# Substitutions in a nanobody against a Mucilaginibacter protein

The target is a nuclear transport factor 2 family protein from Mucilaginibacter.

Target sequence: MNSDYYQLVRDVNNAFETDDVDFLAAHVTDDVHWQVTGSEPINGKADFIKCCSDTPFKTESLKITVTNILVDGDKAAADGIIEAETLTGKAYRQSFCDIYQFENGMVRYLSTYLDTAYDHAMLGCSDTNETN

Starting nanobody, numbered sequentially along the chain: DVQLVESGGGLVHPGGSLRLSCAASGRSLSRYIMGWFRQAPGKDREFVAAISAGGRDTYYADSVQGRFTISRDNDKNSVYLQMNSLKPEDTAVYYCAAVFGLTTDFRAELFEYWGRGTQVTVSS

Predicted starting complex, target first:
């Protein structure tokens, strides 16, 4: 199948960042499954869109930096950093890794893994004051 | 507009049980870590228990492990603390709290929303 899934991953992340609900609705299947670390799975397009619209962040504070995209057939992996300001004004920063499974140019499965690692001091790293 | 309201506190004899409830309003907290903290007079607020957004992972302070059970019902936007085998040392004001994200760092200053607290008194 000849699909530009590399570009679709970039466009999906831009749509999340800019709250482009129309793009997201057009590029996930009706039966999409979205699993995020620590949360209950989201099943179906309506709930997918509701989750994207029910943001815990202040308007226009969300920034998604995609670092790597790897595509193999109907699957992709992407990693990066999410930064935002929460509704209570706290800085939010989270590393993520997404695993995509596509069907006919649309997202059928999305697994979002968020880091839950202990701070660097627990892993033998020094000087945690210099890193996020 | 987000409010956390605790209930279920009271006076109980040592060895007794209480169930605390925390109802959230203003927004769904189903994507938030929920937890319980407590503060005895003259002491610092301390972590008691936390539960992940999906409810799969639970965390407890050593002092309550095996006696307290945290649970949540996301359809009711609520979190609960079942407290068994209560001791006089459990006497405190208990606070419900929430933080968005994924963490195992349960320091109180990291939590974003707080209830007003409910008193638990364990005495003869």
């Amino acid at each position: 199948m000849n699909s530009d899934y590399y570009q679709l991953v970039r466009d999906v992340n831009n749509a999340f960042e800019t709250d482009d609900v129309d793009f997201l609705a057009a590029h996930v299947t009706d039966d999409v499954h979205w699993q995020v670390t620590g949360s209950e799975p989201i099943n179906g397009k309506a709930d997918f869109i509701k989750c994207c619209s029910d943001t815990p962040f202040k308007t226009e504070s969300l920034k998604i930096t995609v670092t790597n995209i790897l595509v193999d057939g109907d699957k992709a992996a992407a990693d990066g950093i999410i930064e935002a300001e929460t509704l209570t004004g706290k800085a939010y920063r989270q590393s993520f890794c997404d695993i995509y499974q596509f069907e006919n140019g649309m997202v059928r499965y999305l697994s979002t893994y968020l880091d839950t690692a202990y701070d660097h001091a627990m892993l033998g790293c020094s000087d945690t004051n210099e890193t996020n | 507009d987000v409010q956390l309201v605790e209930s279920g506190g009271g006076l109980v004899h040592p060895g007794g049980s209480l169930r605390l409830s925390c109802a959230a309003s203003g927004r769904s907290l189903s994507r938030y870590i929920m937890g319980w903290f407590r503060q005895a007079p003259g002491k610092d607020r301390e972590f008691v228990a936390a539960i992940s957004a999906g409810g799969r992972d639970t965390y407890y302070a050593d002092s309550v492990q095996g006696r307290f059970t945290i649970s949540r019902d996301n359809d009711k936007n609520s979190v609960y603390l079942q407290m068994n085998s209560l001791k006089p040392e459990d006497t405190a004001v208990y606070y419900c709290a929430a933080v968005f994200g994924l963490t195992t760092d349960f320091r109180a200053e990291l939590f974003e929303y707080w209830g007003r607290g409910t008193q638990v008194t364990v005495s003869s």

All structures and binding outcomes here are computed predictions, not laboratory measurements.

## Y32F, L102K and E109S

How does the starting binder, the first baseline, respond to Y32F in its CDR1 loop plus L102K and E109S in CDR3?

Result: A large predicted loss. Originally, L102 rests against target T37, L114 and T116, while Y32 and E109 only graze the target. The variant cannot be placed reliably. Putting lysine's charge into a partly nonpolar patch is a plausible cause, though it is not tested alone.

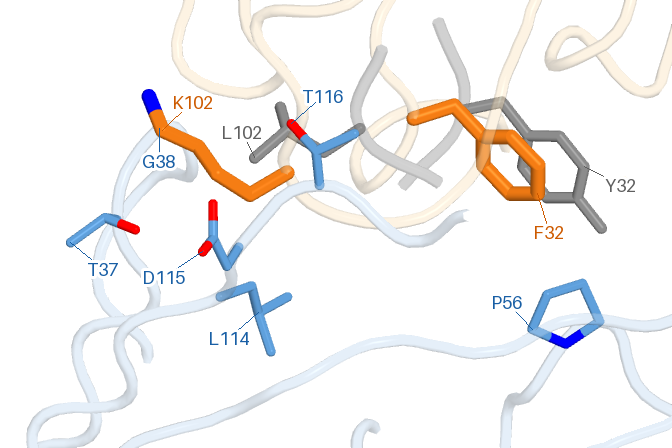
L102K and Y32F near target T37, P56, L114 and T116, with old side chains gray, new ones orange and target residues blue. In every panel, a dashed line is a polar contact in that particular model; the text goes by what most predictions agree on, which may be fewer bonds.

## R31N, Y32W and F100D

What happens when the binder takes R31N and Y32W in CDR1 with F100D in CDR3?

Result: Binding is predicted to weaken greatly. In the baseline, R31 hydrogen-bonds to the target backbone at C51 and D54, Y32 brushes target P56, and F100 nestles against target P56, F57 and Y92. No dependable complex emerges for the variant. Asparagine may lack arginine's reach, and aspartate seems ill suited to a patch of rings.

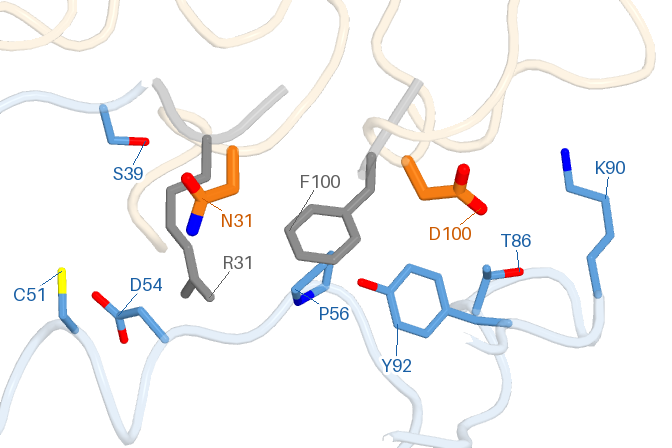
R31N and F100D with target C51, D54, P56 and Y92.

## R56Y

Does exchanging a charge for an aromatic ring, with R56Y in the binder's CDR2, matter?

Result: The substitution is predicted to be harmless but no help, so the baseline stays. Neither residue holds a lasting contact with the target, which probably explains the tolerance. Binder R31 loses its hydrogen bond to the backbone of target C51 without an evident net cost.

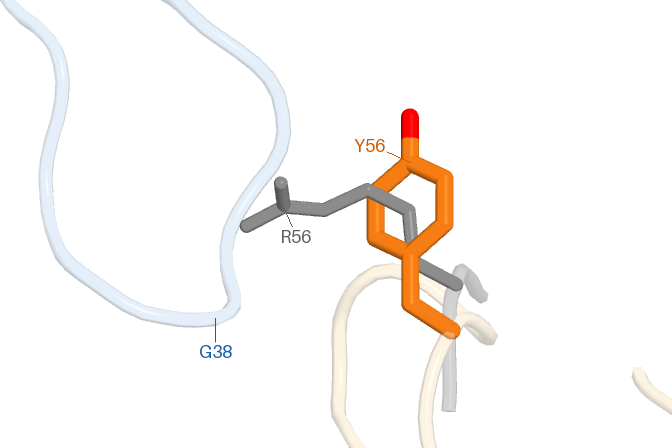
R56Y with target G38.

## G54Y

What does adding a side chain through G54Y do in the binder's CDR2?

Result: The variant underperforms the baseline in silico. G54 makes a hydrogen bond with target G38, main chain to main chain, and with tyrosine the binder's placement becomes uncertain. Glycine permits close approach and unusual backbone angles, either of which this contact may need.

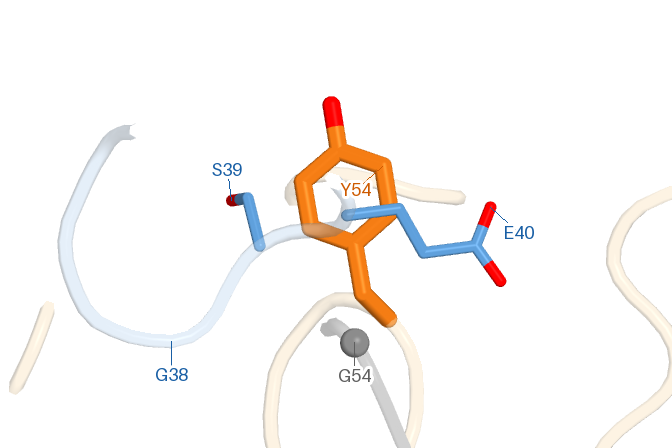
G54Y laid onto the baseline's pose, beside target G38, S39 and E40.

## L102Y

How does the binder fare with L102Y, an aromatic ring in place of leucine in CDR3?

Result: A predicted gain, and this variant becomes the baseline. Leucine lay against target T37, L114 and T116. Tyrosine instead lies against target T37 and G38, and its backbone hydrogen-bonds to target Q94. The broad, uncharged ring may suit the flat surface at the target's glycine, settling the loop where its main chain can bond.

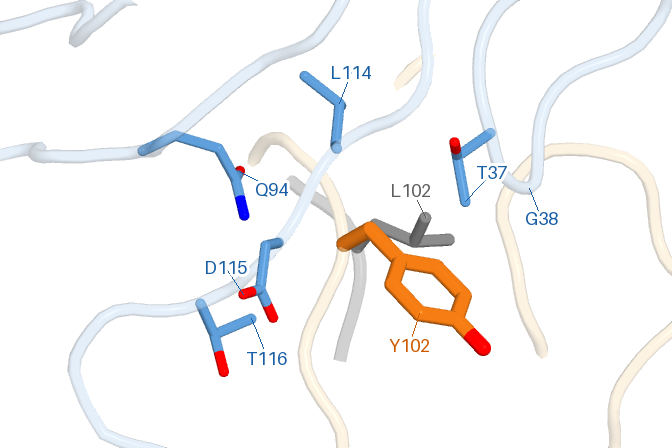
L102Y among target T37, G38, Q94, L114 and T116.

## F100D

With Y102 carried forward, what is the effect of F100D alone in the binder's CDR3?

Result: It is predicted to be very harmful. The phenylalanine ring meets target P56, F57 and Y92, whereas the aspartate variant finds no convincing position. This isolates position 100 as important, most likely because a small, charged group cannot cover that hydrophobic patch and is costly to remove from water.

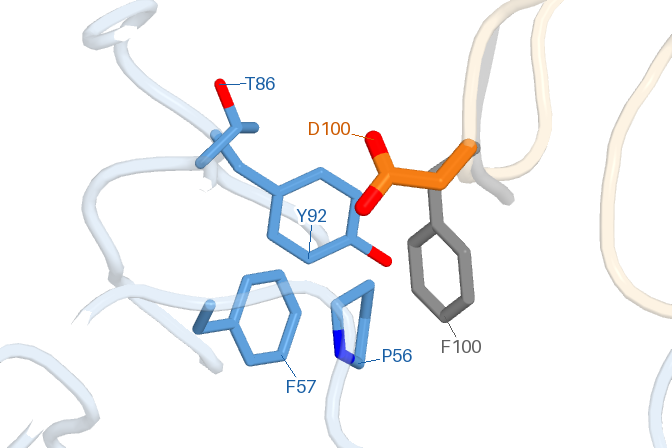
F100D laid onto the baseline's pose, with target P56, F57, T86 and Y92.

## A53L

What follows from enlarging a CDR2 side chain of the binder with A53L?

Result: The predicted loss is large. In the current baseline, A53 touches target S39 and shares a backbone hydrogen bond with target G38. Leucine touches both but lacks that bond. Binder Y102 also loses its bond to target Q94, although binder R31 gains one to the backbone of target D54. The extra bulk may hold the two main chains apart.

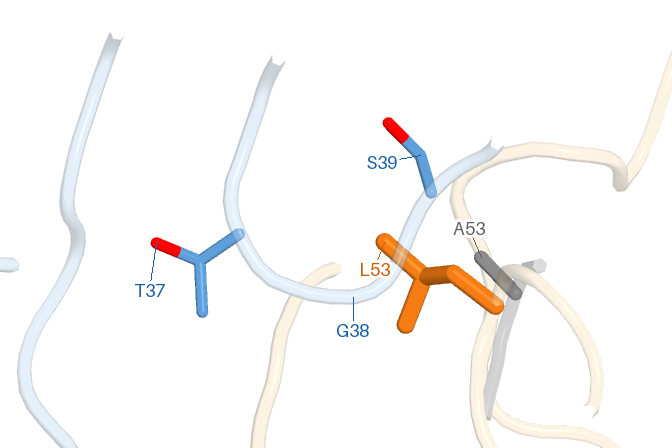
A53L beside target T37, G38 and S39.

## T103V, L110W and E112D

How do T103V, L110W and E112D, all in the binder's CDR3, act together?

Result: They are predicted to weaken binding sharply. Baseline E112 sits against target T86 and T88 and hydrogen-bonds to both, while T103 and L110 merely skim target T116 and K90, respectively. The variant has no trustworthy bound arrangement. Aspartate keeps the charge but is one carbon shorter, so it may miss the threonines, though any of the substitutions could contribute.

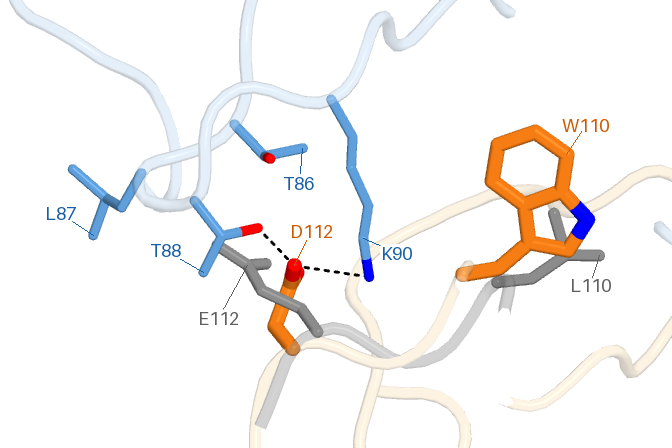
E112D and L110W with target T86, L87, T88 and K90.

## R31N, A53S and E112D

What if each binder loop changes, through R31N in CDR1, A53S in CDR2 and E112D in CDR3?

Result: This variant underperforms by a wide margin in silico. The original residues engage target C51, G38 and S39, and T86 and T88, respectively. Their replacements leave the docking unresolved. Modest chemical changes at separate contact sites may add up, but their shares cannot be separated.

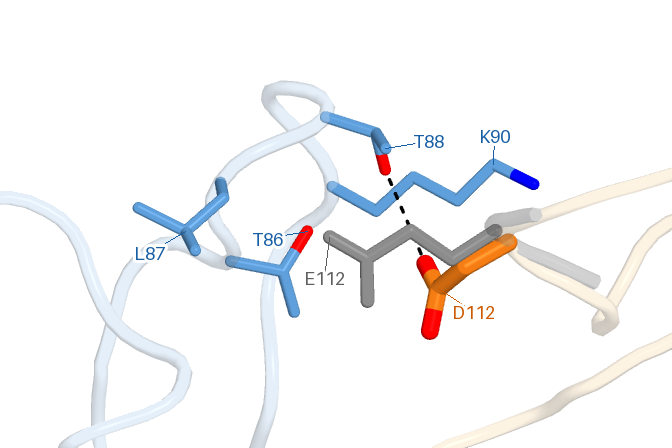
E112D with target T86, L87, T88 and K90.

## R27S

How does R27S, a short neutral residue in place of arginine in the binder's CDR1, compare?

Result: Binding is predicted to weaken. R27 forms a salt bridge with target D54 and a hydrogen bond to the backbone of target T55. Serine keeps no stable contact, presumably lacking both charge and length. New contacts from binder R31 to the target's D54 backbone and from binder Y102 to target L114 do not compensate.

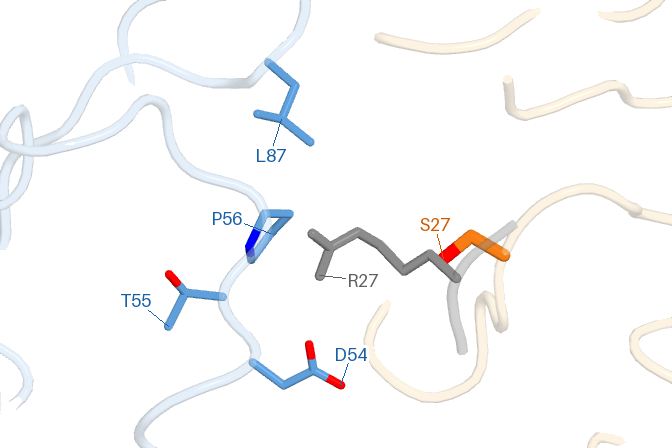
R27S near target D54, T55 and P56.

## A53V, F100T and D105S

Where do A53V in CDR2, and F100T and D105S in CDR3, leave the binder?

Result: Far below the baseline in predicted binding. Beforehand, A53 adjoins target G38 and S39, F100 covers the patch around target F57, and D105 only brushes target Y118. Afterward, no contacts can be assigned with confidence. Crowding at 53 and losing the ring at 100 would both fit the earlier single substitutions.

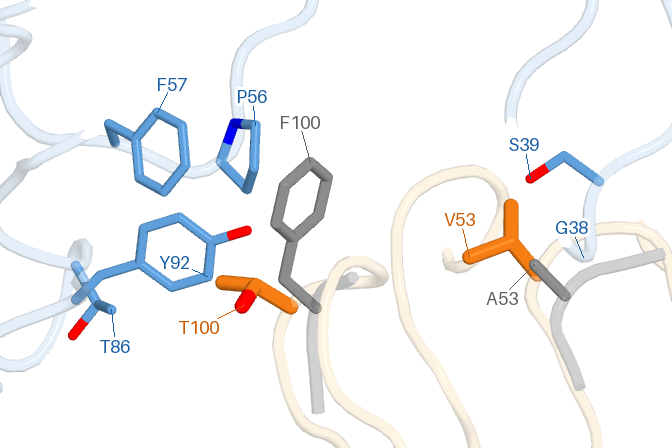
F100T and A53V with target G38, S39, P56, F57 and Y92.

## F106T

Does F106T, a small polar residue in place of a ring in the binder's CDR3, make a difference?

Result: It brings a large predicted loss. Neither residue contacts the target consistently, and the contact that disappears is elsewhere, between the backbone of binder Y102 and target Q94. Direct contacts do not explain so large an effect. F106 may support the shape of CDR3.

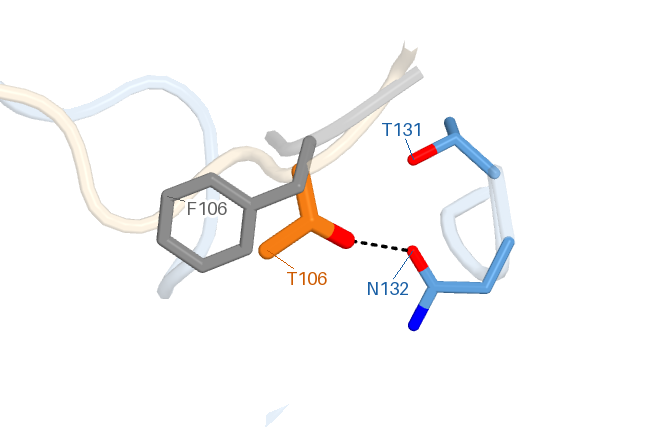
F106T with target T131 and N132.

## R31W, F100Y and F106N

What comes of giving the binder R31W in CDR1 along with F100Y and F106N in CDR3?

Result: The combination is predicted to be very harmful. Baseline R31 engages target C51, and F100 meets target P56, F57 and Y92, but the variant yields no reliable complex. Since replacing binder F106 was already costly alone, this says little about whether tyrosine could serve at 100.

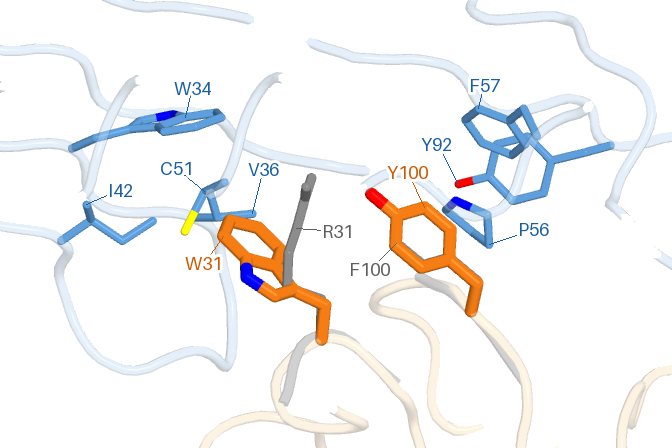
R31W and F100Y with target W34, C51, P56, F57 and Y92.

## G54M

How does a flexible side chain, introduced by G54M, fare in the binder's CDR2?

Result: It is predicted to weaken binding greatly. Glycine's backbone pairs with that of target G38, while the methionine variant has no well-defined placement. With both tyrosine and methionine disfavored, this turn probably needs glycine's small size or backbone freedom.

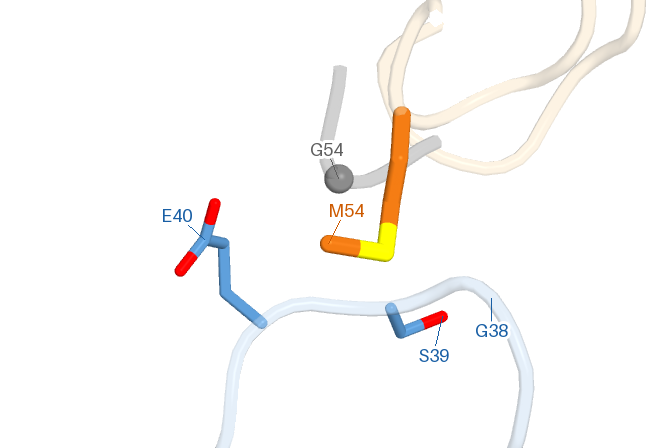
G54M beside target G38, S39 and E40.

## R31T, Y102V and R107T

What do R31T in CDR1, and Y102V and R107T in CDR3, do to the binder?

Result: A large predicted loss follows. In the baseline, R31 bonds to the backbone of target C51, Y102 engages target T37, G38 and Q94, and R107 has no regular partner. The variant's binding mode is uncertain. Short, branched residues at 31 and 102 may not span the same gaps, although neither is tested separately.

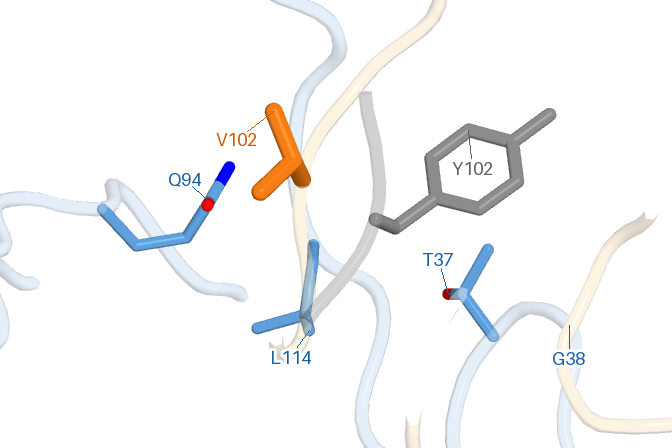
Y102V with target T37, G38, Q94 and L114.

## S28T, G54P and Y102R

How does the binder respond to S28T in CDR1, G54P in CDR2 and Y102R in CDR3?

Result: In silico, it heavily underperforms the baseline. S28 has only a glancing contact with target D54, whereas G54 and Y102 both meet target G38. The variant cannot be positioned with confidence. Proline restricts the backbone and lacks an amide hydrogen, and arginine brings a charge to 102 as lysine did. Either could be responsible.

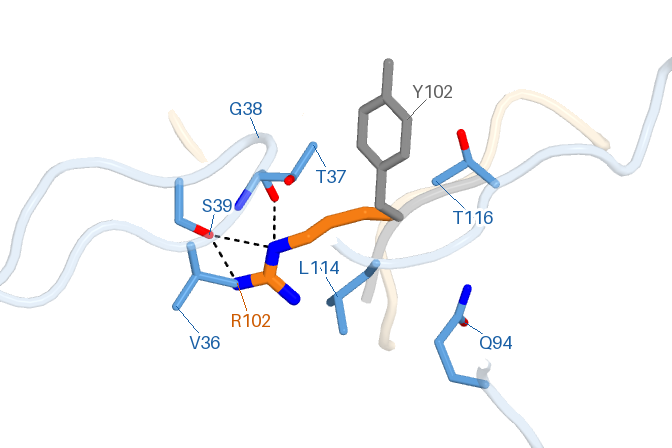
Y102R among target T37, G38, Q94, L114 and T116.

## S52Q, T103L and L110W

What happens when the binder takes S52Q in CDR2 with T103L and L110W in CDR3?

Result: The substitutions are predicted to strengthen binding, and all are carried into a new baseline. S52, T103 and L110 only grazed target G38, T116 and K90, respectively. Now Q52 presses against target G38, L103 against target A117 and W110 against target Y118. Binder Y102 adds contact with target L114, and its backbone hydrogen-bonds to target T116 and the main chain of target A117.

Larger side chains seem to fill space at loosely held edges, though no single one can be credited. L110W also appeared in a predicted loss alongside T103V and E112D, so a group's outcome need not apply to each member.

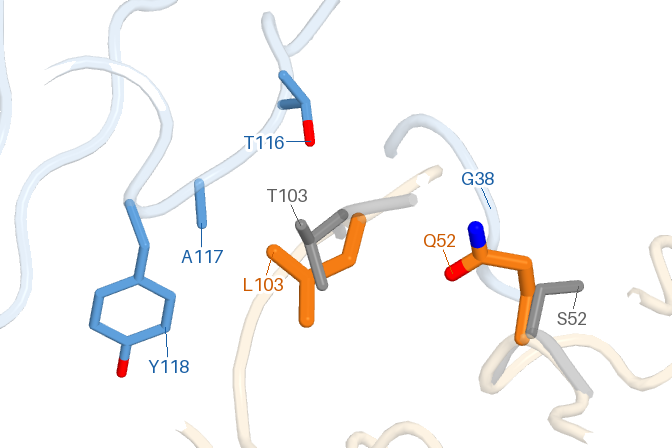
T103L and S52Q with target G38, T116, A117 and Y118.

## The final design

The best design overall carries S52Q, L102Y, T103L and L110W. It far outperforms the starting nanobody in silico, although its interface is predicted with only moderate confidence.

Final sequence: DVQLVESGGGLVHPGGSLRLSCAASGRSLSRYIMGWFRQAPGKDREFVAAIQAGGRDTYYADSVQGRFTISRDNDKNSVYLQMNSLKPEDTAVYYCAAVFGYLTDFRAEWFEYWGRGTQVTVSS

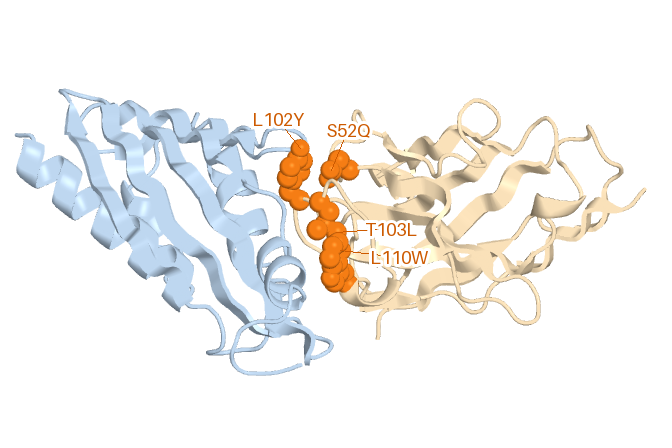
The whole final complex, with the target pale blue, the binder pale orange and side chains that differ from the start as orange spheres.

## What this target wants from a binder

The predictions favor aromatic residues in the binder's CDR3: F100 against target P56, F57 and Y92, and Y102 against target T37, G38 and L114, with its backbone bonding to target Q94, T116 and A117. Hydrophobic L103 and W110 extend the binder over target A117 and Y118, and are favored as a group with Q52.

Long polar side chains appear to suit the flanks. Binder R27 supplies a positive charge for target D54, while R31 reaches the backbone of target C51 and E112 reaches target T86 and T88, though R31 and E112 were changed only in combinations. In CDR2, the predictions favor keeping A53 and G54 small for backbone pairing with target G38.

They argue against bulk at binder positions 53 and 54, a small polar residue at 100, and removing R27 or F106, even though F106 makes no lasting target contact. Less certainly, they also disfavor a positive charge at 102 and shorter side chains at 31 and 112.